Nanobody edits against an HPr domain-containing protein

The target was an HPr domain-containing protein from Paenibacillaceae.

Target sequence: MRVHQFTVQSNLDRAHLLRIANEASRFASDIRVSFGPDTNRREVDVKSLLGMMLTIIPANTEICLTTRGKDELEALEYVQSLFEQIIIAPSM

Starting nanobody, numbered sequentially along the chain: QLQLVESGGGLVQAGGSLRLSCTASGSFAVAGWFRQGPGKEREFVAVINTADGSTYYVDSVKGRFTISRDNAKNTLYLQMNSLKSEDTAVYYCAAKASPGNPEEYWGKGTRVTVSS

Modelled complex:
């Protein structure tokens, strides 16, 4: 199992979430994101198109990306890069 | 074990209209439509949260397509107006029985062909 935490810098657009879900489907690993306060923590399967289309992640939300499976390292790196391209402020 | 059956697909001329139906074997909380065009990846079309009625559409269908449901019939609809050739695809219904249920159920699809 691999885990990476990062902060969403801008609101995640549903079109971007759809792209991430489609790209994540190429991996065999289970891929999840979790966020929200400890008392009401949400967990979403990144490969679930319905789940991702109903997900709202505001700017300044800390999310936890978790991958588990045979390709968990590759899945973490690739899916993290998709979130970072959308979430992390552009490099100067 | 929710079963979903799509219907209402067919051949239609550009500018025409179709209404797709998806009948579920039981109640559902979240449902949506997806489509896959020839040689393309599956894409999102529309989703409805049945608890609060909120909807979301892909930009390319906004103002032309309307998702709705009939709770008494466990049926999801997609009204498609002003159809374009790029709307040609197999349309799939998808649903979750409850918001917390990890299981997503899918229909086998109904084909829509838009001719010019």
């Amino acid at each position: 199992m691999r885990v990476h935490q990062f902060t969403v810098q801008s609101n995640l657009d549903r079109a971007h979430l759809l792209r991430i879900a489609n790209e994540a489907s190429r991996f065999a690993s289970d891929i999840r994101v979790s966020f929200g306060p400890d008392t009401n923590r949400r967990e979403v399967d990144v490969k679930s198109l319905l789940g991702m289309m109903l997900t709202i992640i505001p700017a300044n939300t800390e999310i936890c990306l978790t991958t588990r499976g045979k390709d968990e390292l590759e899945a973490l790196e690739y899916v993290q890069s998709l979130f970072e391209q959308i979430i992390i402020a552009p490099s100067m | 074990q929710l079963q979903l059956v799509e219907s209402g697909g067919g051949l239609v001329q550009a500018g025409g209209s179709l209404r797709l139906s998806c009948t579920a074997s039981g109640s559902f909380a979240v449902a949506g439509w997806f489509r896959q065009g020839p040689g393309k990846e599956r894409e999102f079309v529309a989703v409805i949260n049945t608890a609060d009625g909120s909807t979301y559409y892909v930009d390319s269908v906004k103002g032309r397509f309307t998702i709705s449901r009939d709770n008494a019939k466990n049926t999801l609809y997609l009204q498609m107006n002003s159809l374009k050739s790029e709307d040609t695809a197999v349309y799939y219904c998808a649903a979750k029985a409850s918001p917390g249920n990890p299981e997503e159920y899918w229909g086998k699809g109904t084909r829509v062909t838009v001719s010019s």

All structures and binding changes described here were computed by a model that scored predicted interfaces, and none was measured.

The first mutant, E103G, was predicted to be tolerated, scoring about level with the starting design. Neither the glutamate nor the glycine made steady contact with the target, so removing the charged side chain apparently cost the interface nothing. The starting design remained the current lead.

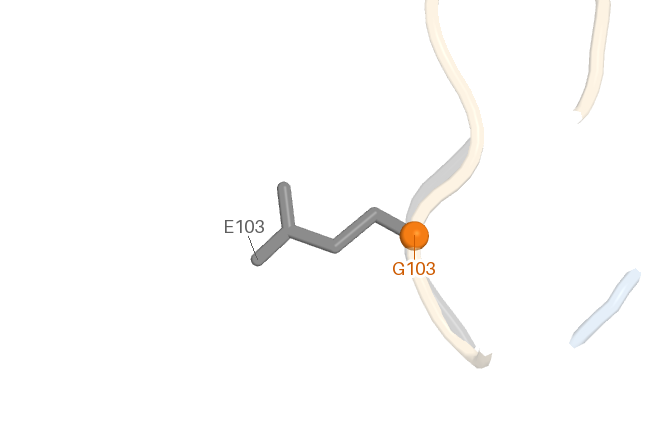
E103G is shown with the old binder laid onto the new pose, the old side chain in gray and the new residue in orange, and no target residue (blue in other close-ups) near enough to draw. Here and below, any dashes link polar atoms that lie close in one sampled model; the text counts only contacts that most of the models share.

E104L was inferior by the score and was dropped. The binder's E104 had hydrogen-bonded to target S48 and the backbone of target L50 while resting against both residues. A leucine side chain can form neither bond, which may have contributed, but the mutant could not be placed reliably on the target.

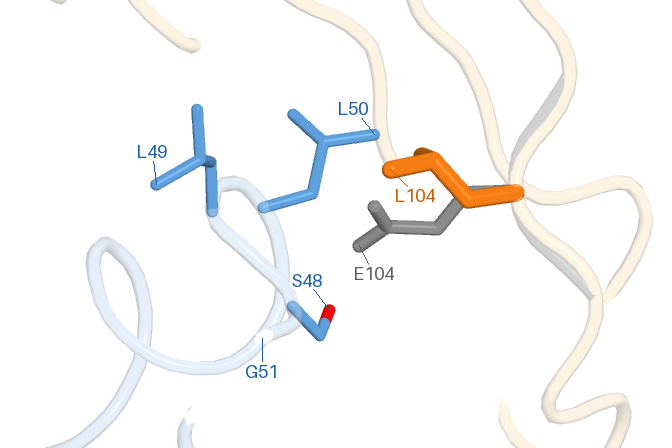
E104L is laid onto the earlier pose beside target S48, L49, L50 and G51.

T50L/K96V left predicted binding about unchanged and was not kept. Binder position 50 had no lasting contact before or after, while V96 retained the lysine's contact with target L50 and added target L54. The pose shifted, giving binder D52 a salt bridge to target R14 and bringing binder P99 against target L54. These gains may have been offset, as binder F44 left target M53, binder V47 left target L54, and binder E104 lost its bond to the target backbone.

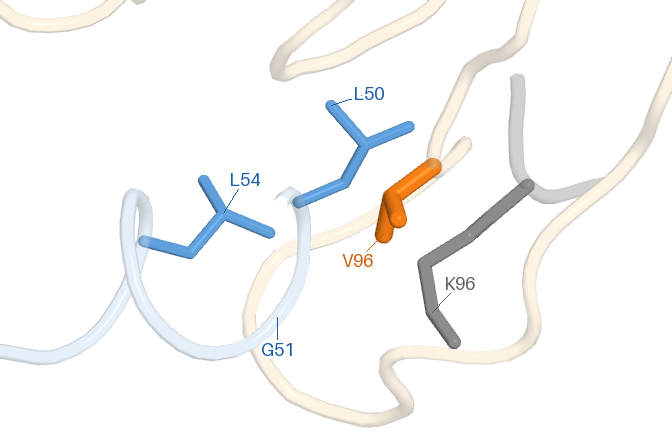
K96V is shown with target L50, G51 and L54.

P102L was predicted to boost binding and became the current lead. The proline had made no steady contact, and the leucine only grazed target E43, so the benefit probably came through the accompanying shift in pose. Target R14 gained a salt bridge from binder D52 and a hydrogen bond from binder S54, and binder V30 met target M53. In exchange, binder F44, V47 and Y56 parted from target M53, L54 and R14, respectively.

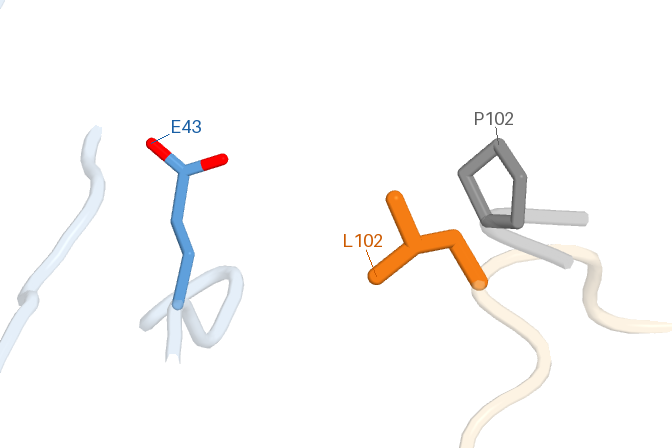
P102L is shown beside target E43.

A51G made no appreciable difference to the score. Neither alanine nor glycine at this binder position engaged the target consistently, and the current lead stayed as it was.

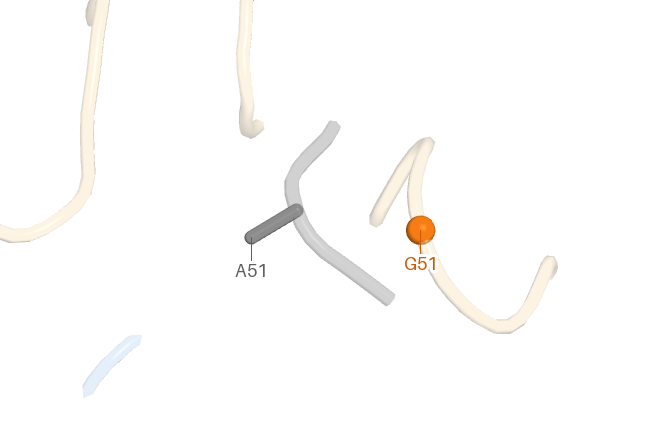
A51G is shown with no target residue close enough to draw.

N49I/A95Q was superior by the score, and both edits were carried forward. Binder N49 had lain against target M53, whereas I49 reached both M53 and R14, plausibly because its hydrocarbon suits methionine and the aliphatic stem of arginine. Binder position 95 only brushed target L50 in either form. Binder Y56 gained target R14 and M53, and binder A29 gained target L54, while binder V30 and V47 lost M53. The contacts pointed toward N49I, although this mutant alone could not separate the edits.

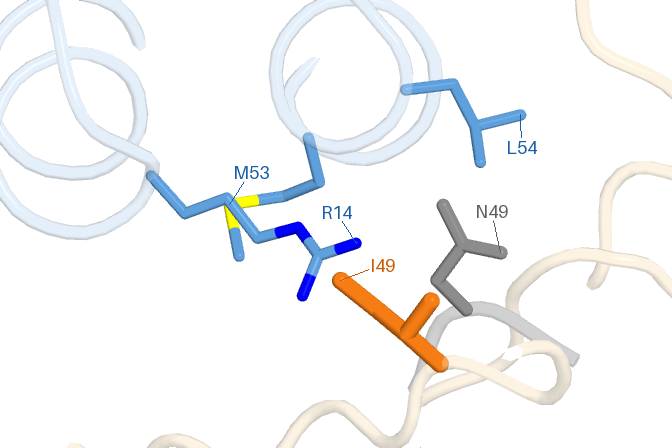
N49I is shown with target R14, M53 and L54.

Y56G/S98R was predicted to be severely damaging and was discarded. Binder Y56 had covered target R14, L18 and M53, whereas binder S98 had scarcely reached target L54. The mutant gave no dependable pose. Losing the aromatic ring was a likely cause, but the long, charged arginine could also have interfered.

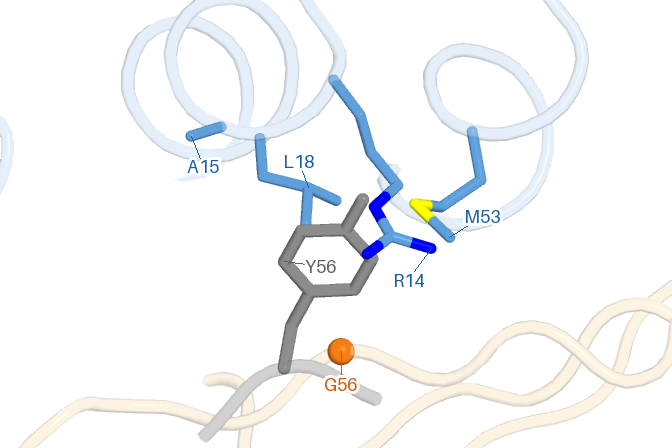
Y56G is shown with target R14, A15, L18 and M53.

K96I was predicted to be advantageous and joined the current lead. The lysine had contacted target L50, G51 and L54, and the isoleucine kept the two leucines. Binder V47 also regained target M53, and binder L102 settled against target L54. A branched nonpolar side chain probably suited this greasy patch better than a charged one. The smaller valine had brought no gain here, though it was tried alongside T50L in an earlier design.

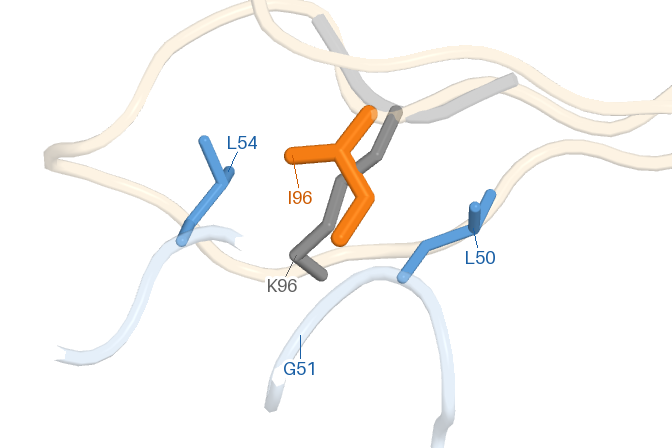
K96I is shown against target L50, G51 and L54.

With L102W, binding was predicted to diminish sharply, so the leucine stayed. Binder L102 by now rested on target V44 and L54, and tryptophan kept both and added target G51. Target L50 gained binder E104 as a partner but lost binder V47. These modest changes did not explain so large a drop, though the bulky indole may have fitted poorly.

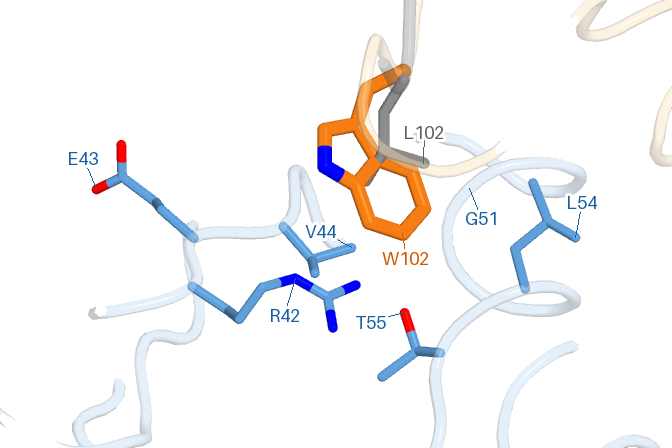
L102W is shown among target R42, E43, V44, G51, L54 and T55.

E104L, tried again on the current lead, was far inferior by the score and was again dropped. The glutamate had been hydrogen-bonded to target S48, and with leucine the binder's placement once more became uncertain. This suggested that a sizeable nonpolar side chain was unwelcome beside the target's loop serine.

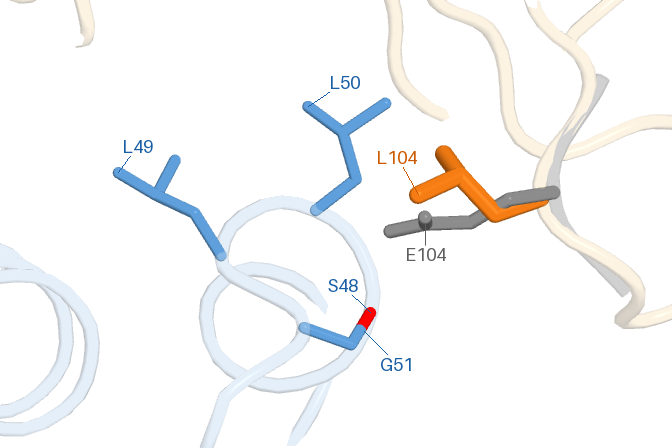
E104L is overlaid on the current lead's pose near target S48, L49, L50 and G51.

V47W was predicted to be highly damaging and was not retained. Binder V47 had nestled against target L50 and M53, and no trustworthy pose emerged with tryptophan. Both residues are hydrophobic, so the likelier problem was a lack of room for the large ring against the target helix.

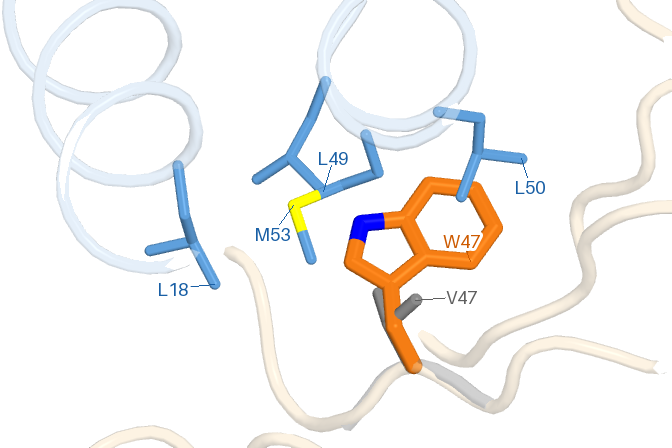
V47W is laid onto the earlier pose with target L18, L49, L50 and M53.

A94N was predicted to be tolerated, with no clear gain, and the current lead was unchanged. Asparagine pressed against target L50, which alanine had only skimmed. Binder V47 also picked up target L49, and binder Y56 picked up target A15. The cost of placing a polar amide against leucine may have cancelled the extra packing.

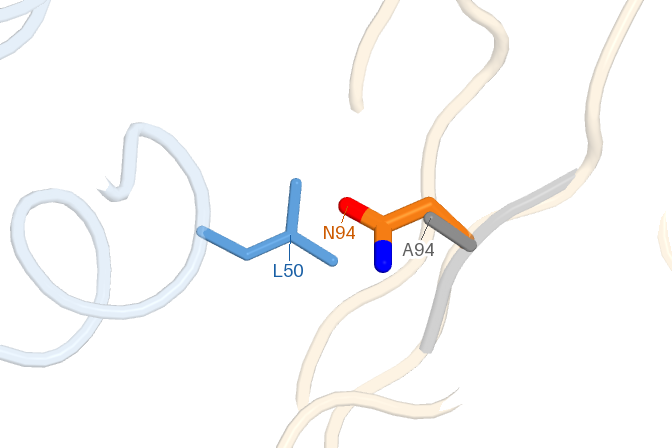
A94N is shown next to target L50.

Q95A, which restored the starting residue, was superior by the score and was adopted. Both residues made only glancing contact with target L50. Binder Y56 gained target A15 and binder V47 lost target L50, which did not clearly account for the improvement. The result did imply that N49I had supplied the benefit of the earlier pair.

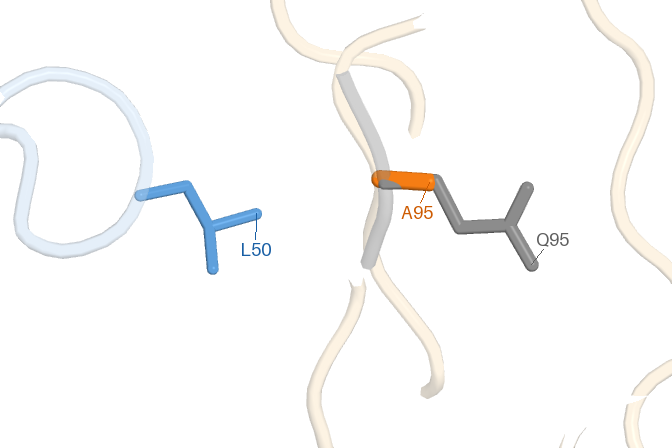
Q95A is shown near target L50.

Predicted binding held about steady with E104S, and the current lead kept its glutamate. Serine gave up the hydrogen bond to target S48 and touched target S48 and L50 only lightly. That bond therefore seemed dispensable, and the trouble with leucine more likely reflected its nonpolar bulk.

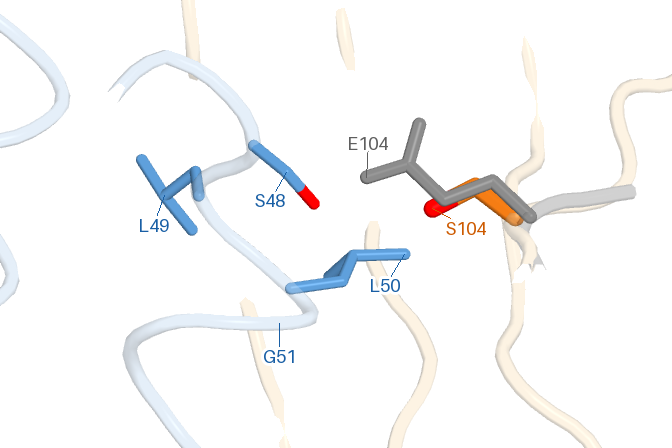
E104S is shown with target S48, L49, L50 and G51.

G32T was predicted to diminish binding greatly and was set aside. Threonine leaned on target L50, which glycine had hardly reached. Binder E104 also gained that leucine, but binder F34 lost it, and binder L102 came away from target V44 and G51. The added side chain may have acted as a wedge between closely fitted surfaces.

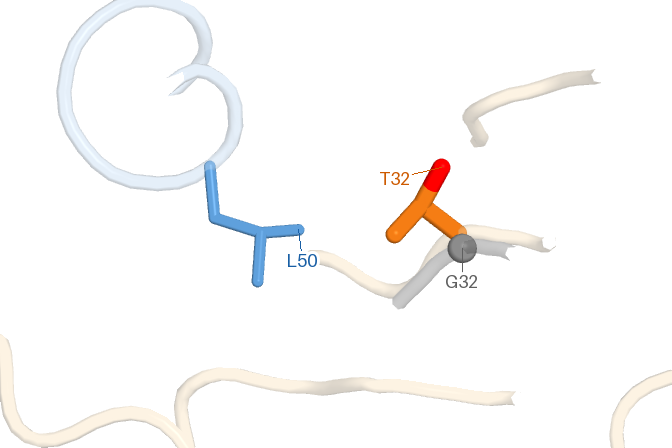
G32T is shown beside target L50.

By the score, I96F was far inferior, and isoleucine was retained. Phenylalanine preserved the contacts with target L50 and L54 and added target G51, but binder L102 lost its hold on target V44, G51 and L54. The larger ring appeared to win its extra contact by displacing that neighbor.

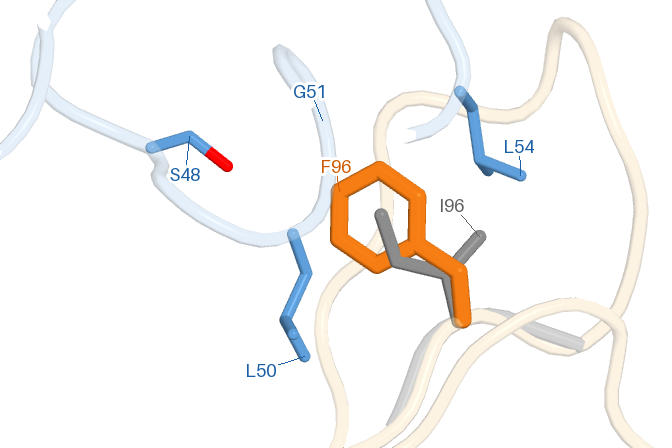
I96F is shown with target S48, L50, G51 and L54.

Y56N was predicted to be damaging and was not kept. The tyrosine had spanned target R14, A15, L18 and M53, while asparagine reached only L18. This single edit supported the inference that the broad ring mattered, probably because it bridged two helical stretches of the target.

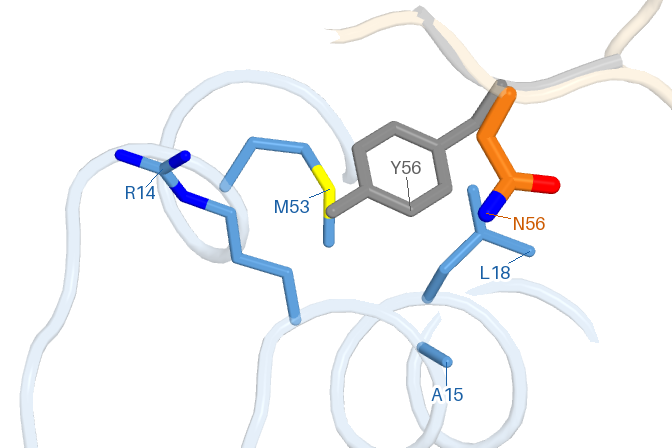
Y56N is shown facing target R14, A15, L18 and M53.

The best design carried N49I/K96I/P102L. It was far superior to the starting nanobody by the score, and its interface was predicted with confidence.

Final sequence: QLQLVESGGGLVQAGGSLRLSCTASGSFAVAGWFRQGPGKEREFVAVIITADGSTYYVDSVKGRFTISRDNAKNTLYLQMNSLKSEDTAVYYCAAIASPGNLEEYWGKGTRVTVSS

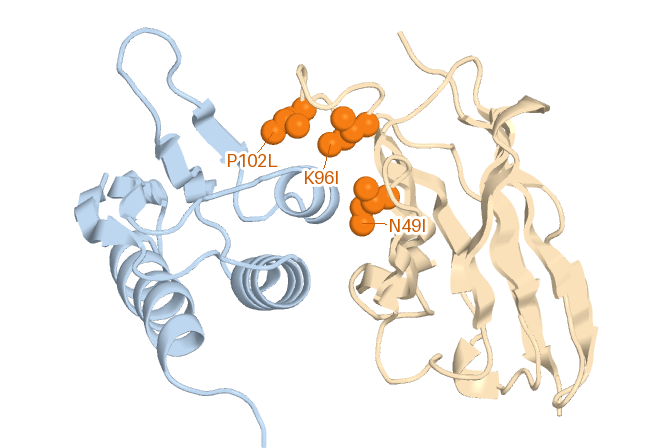
The final complex is shown with the target in pale blue, the binder in pale orange and the side chains changed by N49I/K96I/P102L as orange spheres.

Overall, the predictions favored a binder that covered the target's hydrophobic L49, L50, M53 and L54 with closely fitted nonpolar side chains. Medium-sized aliphatic residues did best at the edited binder positions: I49 against target R14 and M53, I96 against target L50 and L54, and L102 against target V44, G51 and L54. Binder A29, V30, F34, F44 and V47 completed that surface. Beside it, the favored design kept a broad aromatic ring at binder position 56, held target R14 with binder D52 and S54, and offered target S48 a polar residue at binder position 104, where glutamate and serine scored alike. The predictions argued against large aromatics at binder positions 47, 96 and 102, threonine in place of binder G32, leucine at 104 and a smaller residue at 56. They also gave no reason to pursue an extra contact at one position when it cost a neighbor its packing.